The target was a PF04365 family protein from Leptospira. The site in question spanned a stretch of helix, several strands and the neighboring loops, with a mix of charged and hydrophobic side chains.

Target sequence: MNLLEDVFKRNIRITLERRRHFEEDHPEMFGQDEKIAECLSQPDQVRISKADSSVELFYKLFEATPVGRKYLCAVIKNRGEDLFLVTAYFTDKVKEGVVLYG

The binder was a nanobody of 122 residues, which started as: QVQLVESGGGSVQAGGSLRLSCAASGSLSDFLIVGWYRQAPGKQRELVAAIIAGVILDYADFVKGRFTISRDNAKNTVYLQMNSLKPEDTAVYYCKADVLGDRGDGDIYDYWGQGTQVTVSS

Computed backbone of the complex, before any changes:
Amino acid sequence: MNLLEDVFKRNIRITLERRRHFEEDHPEMFGQDEKIAECLSQPDQVRISKADSSVELFYKLFEATPVGRKYLCAVIKNRGEDLFLVTAYFTDKVKEGVVLYG
Amino acid sequence: QVQLVESGGGSVQAGGSLRLSCAASGSLSDFLIVGWYRQAPGKQRELVAAIIAGVILDYADFVKGRFTISRDNAKNTVYLQMNSLKPEDTAVYYCKADVLGDRGDGDIYDYWGQGTQVTVSS
């Protein structure tokens, strides 16, 4: 899957190379493509980093994951016409930032 | 084209502290992810800590607040402060950077340092 549409109707590029990297770093992310797609298209909230406004954080709470009830965080780099998934992982915490959605 | 050089490893007693440094030949602001991995003998290399997109700190569960990753952009250096060290922290620690390539195709390339040995004796 090369492109996913997000809540803002933007195309997010997801490469096999990036998927391999975050699955290696976060093995619990194996097989979680549907949750990533849902997090991008129907997030609970989207925040931008105060330190780098090109970095957007999509969060969605899932009641059941391989590691229990967790937020999924999808980290998006926005380069204008090229938006891509940098990484994804499960977390208990929503990072502070400027709220863009939700 | 990015070179990463680790330093600060060594031997320490359990409960002790070490600070690892990773000096980069490129600007840290160009790194998508930079972090530390470790590999103990007979085990797979595993994530210890990373700075994602310059702002998100990602720690492995085993760190449990004992390690802190940070960076100094003026020195192009990433640090791992390791406190309350345990014998199971004994490993070679590697710095890794994921950098967006300059070809315009959006490829991301990873670069690894040579590693620095950390030995924690009981």
């Amino acid at each position: 899957m090369n492109l996913l549409e997000d809540v803002f109707k933007r195309n997010i590029r997801i490469t096999l190379e990036r998927r391999r990297h975050f699955e290696e770093d976060h093995p619990e992310m194996f097989g979680q493509d549907e949750k990533i797609a849902e997090c991008l298209s129907q997030p609970d909230q989207v925040r931008i980093s105060k330190a780098d406004s090109s970095v957007e954080l999509f969060y969605k709470l899932f009641e059941a994951t391989p590691v229990g009830r967790k937020y999924l965080c999808a980290v998006i780099k926005n380069r204008g016409e090229d938006l891509f998934l940098v990484t994804a992982y499960f977390t208990d915490k929503v990072k502070e930032g400027v709220v863009l959605y939700g | 084209q990015v070179q990463l050089v680790e330093s600060g490893g060594g031997s320490v007693q359990a409960g002790g502290s070490l600070r690892l440094s990773c000096a980069a030949s490129g600007s840290l602001s160009d790194f998508l992810i930079v972090g530390w991995y470790r590999q103990a003998p007979g085990k797979q290399r595993e994530l210890v800590a990373a700075i994602i997109a310059g702002v998100i700190l990602d720690y492995a569960d085993f760190v449990k607040g004992r390690f802190t990753i940070s960076r100094d952009n003026a020195k192009n250096t990433v640090y791992l402060q390791m406190n309350s060290l345990k014998p199971e922290d004994t490993a070679v620690y590697y710095c890794k950077a994921d950098v967006l390539g300059d070809r315009g195709d959006g490829d991301i390339y990873d670069y690894w340092g040579q590693g620095t040995q950390v030995t924690v004796s009981s």

All structures and effects on binding described here were computed, and none was tested by experiment. Residues are numbered sequentially along each chain, without an antibody numbering scheme. At each step, a script made one or more replacements in the parent, meaning the best design up to that point. The starting nanobody could not be placed reliably on the target, so its residues had no known partners.

Step 1 was I52M/L100K, which put a flexible methionine in place of a branched isoleucine in CDR2 and a lysine in place of a leucine in CDR3. The variant was predicted to associate with the target less readily than the parent. Its placement was also uncertain, so no contact could explain the decline.

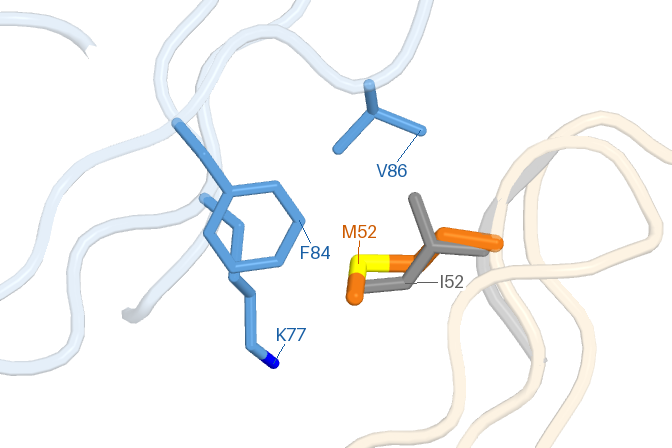
I52M near target K77, F84 and V86, with the old binder laid onto the new pose, the old side chain in gray, the new one in orange and target residues in blue. These views use one predicted model apiece and draw its polar contacts as dashes; the description keeps to bonds found in a majority of the models.

Step 2, I33L, moved the branch point of a CDR1 side chain while keeping its size and hydrophobicity. Predicted affinity came out about even with the parent's. The nanobody still had no settled position, and the parent was retained.

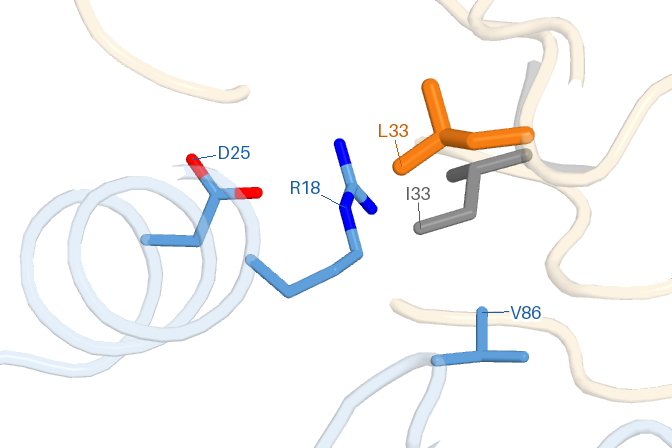
I33L with target R18, D25 and V86.

Step 3 changed the neighboring CDR1 residue with L32Y, trading leucine for an aromatic ring bearing a hydroxyl. The predicted outcome was a loss of affinity. Tyrosine may have been too bulky or too polar here, though there was no dependable geometry to confirm either idea.

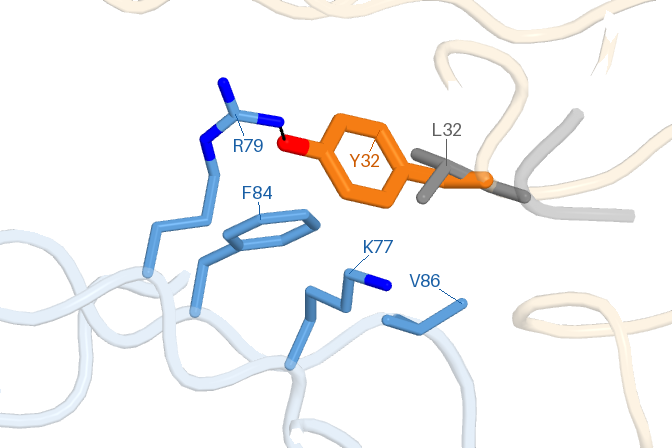
L32Y with target K77, R79, F84 and V86.

Step 4, D58N/D98N, turned aspartates in CDR2 and CDR3 into amides, removing their charges while nearly preserving their shapes. The pair was predicted to destabilize the complex. One or both charges may have been useful, but the model offered no trustworthy contacts.

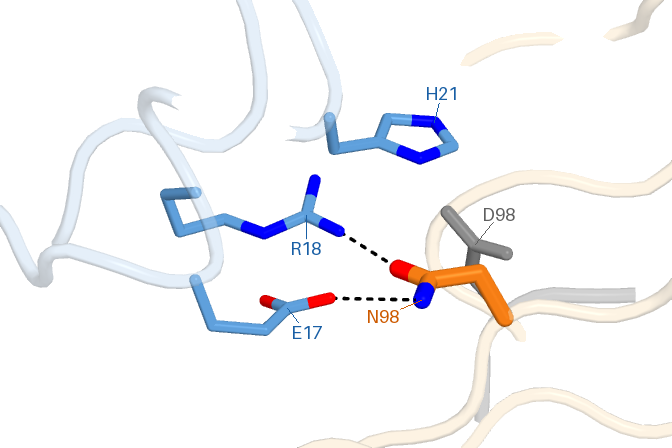
D98N with target E17, R18 and H21.

Step 5 was I52T/G106F, making a CDR2 residue smaller and more polar while giving a CDR3 glycine a large ring. Binding was tentatively predicted to be reduced. The way the proteins met remained unresolved, and so did the cause.

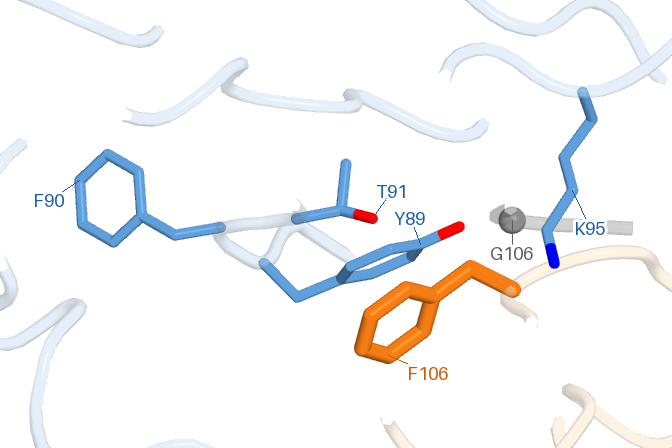
G106F with target Y89, F90, T91 and K95, the old binder laid onto the new pose.

Step 6, I33F/I56F, exchanged isoleucines in CDR1 and CDR2 for phenylalanines. The modeled grip on the target loosened. Aromatic rings can bury more surface when there is room for them, but these did not give the nanobody a definite place to sit.

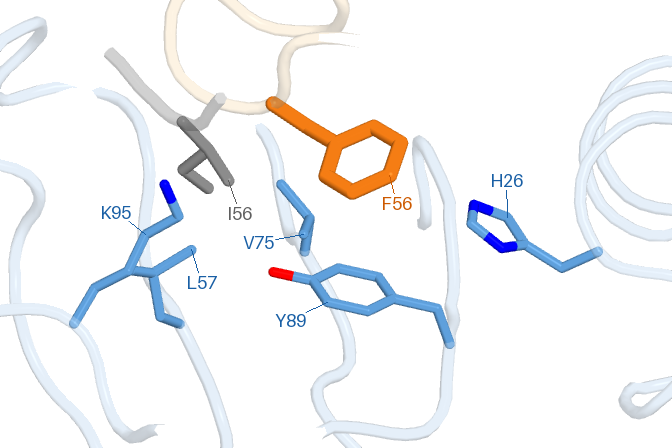
I56F with target H26, L57, V75, Y89 and K95.

Step 7 made the CDR3 replacements G106Y/I108L, putting a tyrosine at the flexible glycine and reshaping a nearby aliphatic side chain. This variant was expected to associate less readily than the parent, and its orientation stayed unclear. Both aromatic residues tried at binder position 106 had now fared poorly, although each came with another replacement.

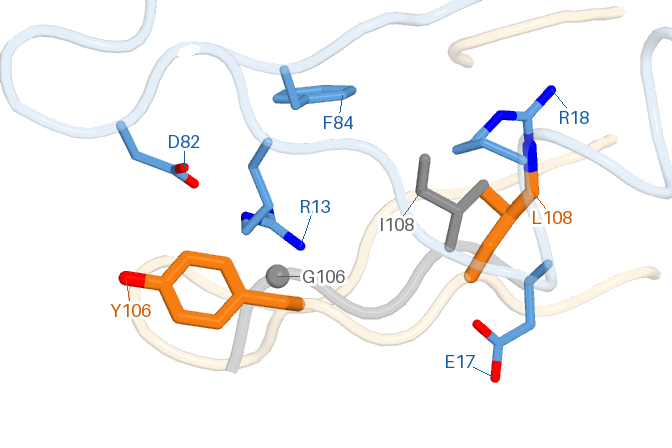
G106Y/I108L with target R13, E17, R18, D82 and F84.

Step 8, I52L/D58T, swapped an isoleucine for its isomer and an aspartate for a neutral threonine, both in CDR2. Computed affinity came out behind the parent's, again without a credible arrangement to explain why. The starting sequence remained the parent.

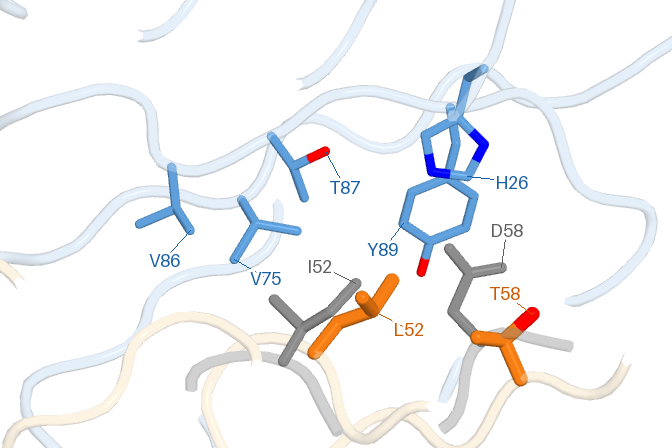
I52L/D58T with target H26, V75, V86, T87 and Y89.

Step 9 was R103S/I108V, which shortened two CDR3 side chains and removed a positive charge. The predicted outcome was a gain of affinity, and the variant became the parent.

The nanobody now had a well-defined position on the target. Its V108 rested against target R18, while its S103 made no consistent contact. Losing an arginine may have eased repulsion from this arginine-rich site, or the smaller valine may have fitted better. Because the replacements came together, neither could take the credit alone.

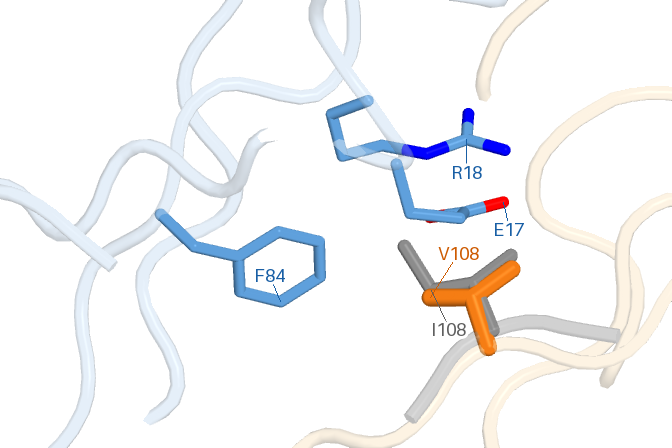
I108V with target E17, R18 and F84.

Step 10, D98E, added a methylene to the CDR3 aspartate that formed a salt bridge with target R18. The replacement was predicted to destabilize the complex and was dropped. The nanobody could no longer be placed with confidence. Since the charge was unchanged, the likely problem was reach: a salt bridge depends on where the carboxylate sits, and glutamate may have carried it too far.

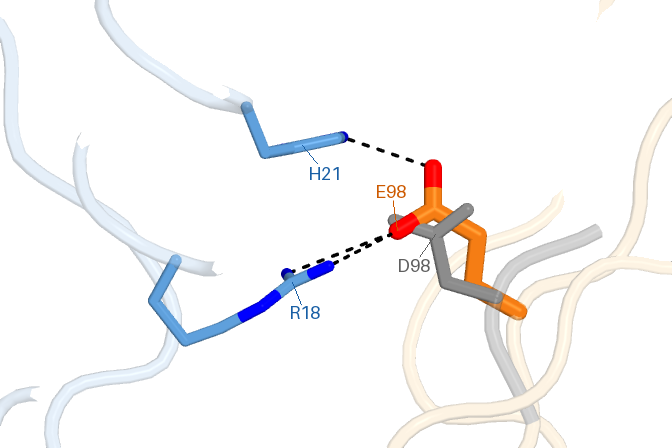
D98E with target R18 and H21.

Step 11 was D58N/L100I. In the parent, D58 in CDR2 was hydrogen-bonded to target H26, and L100 in CDR3 lay against target R79 and F84. Predicted binding was greatly reduced, and the variant lost its defined position. Asparagine might have been a poorer partner for the histidine, or isoleucine, which branches closer to the backbone, might have fitted badly where leucine had been. The parent stayed as it was.

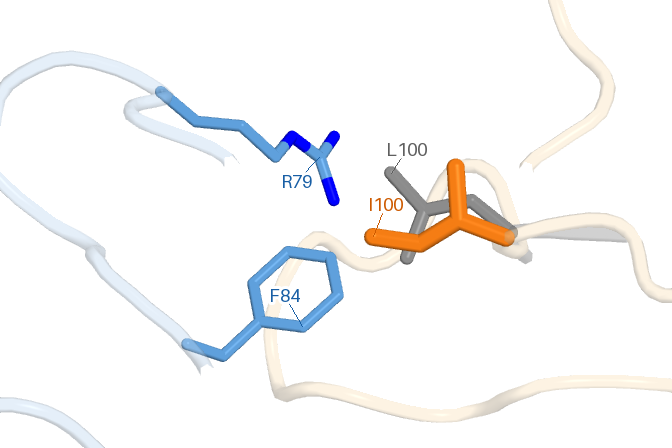
L100I with target R79 and F84.

Step 12, K96N/D98T, neutralized two CDR3 residues. Binder K96 had only grazed target H21, while binder D98 held the salt bridge to target R18. The modeled grip loosened sharply, leaving no reliable placement, and the pair was discarded. Threonine cannot form a salt bridge, which offered a plausible reason in line with the other setbacks at position 98. A contribution from K96N could not be excluded.

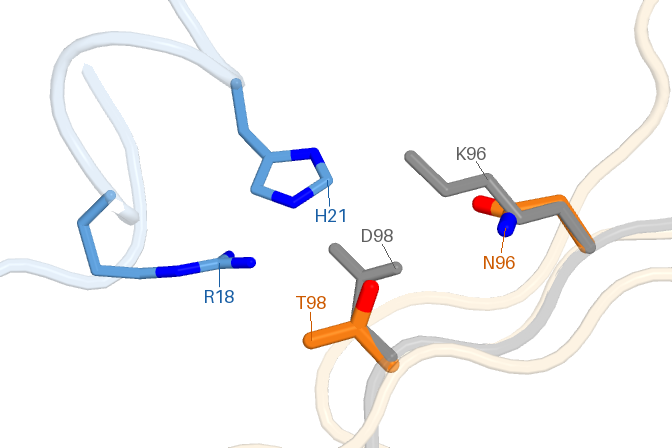
K96N/D98T with target R18 and H21, the variant laid onto the earlier design's pose.

Step 13 was V55G/V108A. The binder's V55, in CDR2, had sat against target A51, and its V108 against target R18. The variant was predicted to associate more readily than the parent and took its place.

Both new residues made only light contact, G55 with target A51 and K95, and A108 with target E17 and R18. Binder A53 lost its packing against the target's V55, but binder G54 gained a backbone hydrogen bond to target S49. Glycine's flexibility may have let CDR2 settle into that bond. Alanine may also have helped, since position 108 had now shrunk in two favorable steps, though never on its own.

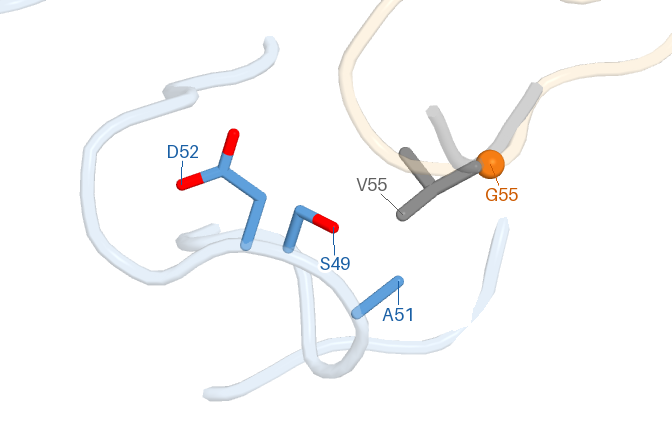
The binder's V55G with target S49, A51 and D52.

Step 14, I56P, introduced proline at a CDR2 position where isoleucine had nestled among target L57, V75 and K95. Predicted affinity came out far behind the parent's, so isoleucine stayed. Of those partners, proline kept only L57, and new packing between binder I52 and target Y89 did not compensate. The compact ring probably could not cover this largely hydrophobic patch, and it may also have constrained the loop unfavorably.

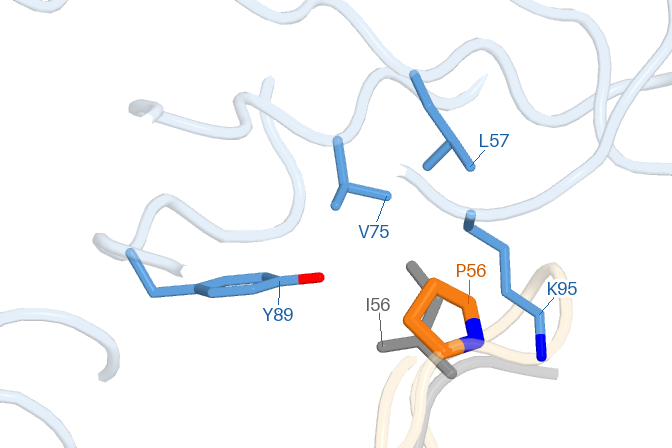
I56P with target L57, V75, Y89 and K95.

Step 15, D105P, introduced proline in CDR3, where an aspartate had just brushed target R13. The predicted outcome was a large gain of affinity, and this variant became the parent.

The new proline packed against target D82. Elsewhere, binder D110 gained packing against target H21, and binder D98 came close to the like-charged target E17, apparently a tolerable cost. The old aspartate had offered little contact and may have been repelled by target D82. Proline removed that charge and perhaps stiffened the loop in a useful shape.

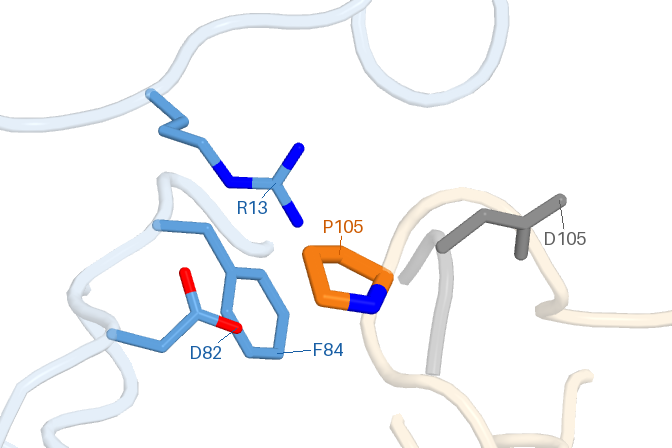
D105P with target R13, D82 and F84, the old binder laid onto the new pose.

Step 16 was I33L/A53I. In CDR1, I33 had made glancing contact with target R18, D25, V86 and T87, and in CDR2, A53 had lightly touched target V55 and V75. The pair was predicted to destabilize the complex and was not kept.

Binder I53 packed against target V55, K77 and V86, but binder L33 only skimmed target D25. Binder D98 moved away from target E17 and also lost its packing against target H21. The added bulk may have shifted the nanobody, gaining local contact at a cost elsewhere. I33L alone had been roughly neutral, which cast suspicion on A53I, although that test used a different, poorly placed parent.

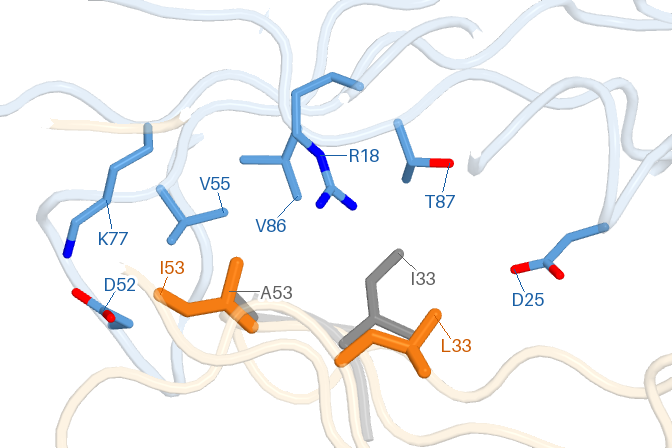
I33L/A53I with target R18, D25, D52, V55, K77, V86 and T87.

The best design overall came from step 15. It differed from the start by V55G/R103S/D105P/I108A, had a confidently modeled interface and was predicted to bind far better.

Final sequence: QVQLVESGGGSVQAGGSLRLSCAASGSLSDFLIVGWYRQAPGKQRELVAAIIAGGILDYADFVKGRFTISRDNAKNTVYLQMNSLKPEDTAVYYCKADVLGDSGPGDAYDYWGQGTQVTVSS

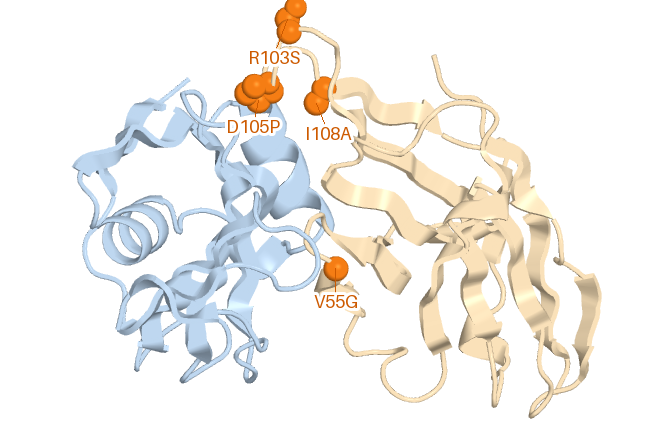
The whole final complex, with the target in pale blue, the binder in pale orange and the side chains that differ from the start as orange spheres.

Against this target, the predictions favored aliphatic side chains over the strands. Binder L32 covered target F84 and V86, binder I52 met target V75 and T87, binder I56 lay against target L57, V75 and K95, and binder L100 against target R79 and F84. Every variant that altered one of these fared worse, though only positions 32 and 56 were tested alone.

Around the helix, the models favored precisely placed polar groups, most clearly a short acidic side chain at binder position 98 to pair with target R18. Binder D58 and D110 were hydrogen-bonded to target H26 and H21, respectively. The nanobody framework helped too, with Y37 hydrogen-bonded to target D25 and L47 resting against the same residue.

In the binder's loops, the preferred design had proline at 105 against target D82, small residues at 103 and 108, and glycines at 54 and 55 whose backbones bonded to target S49 and K95. The predictions argued against lengthening or neutralizing binder D98, putting proline at position 56, or adding bulk to the loops on the assumption that more contact must help.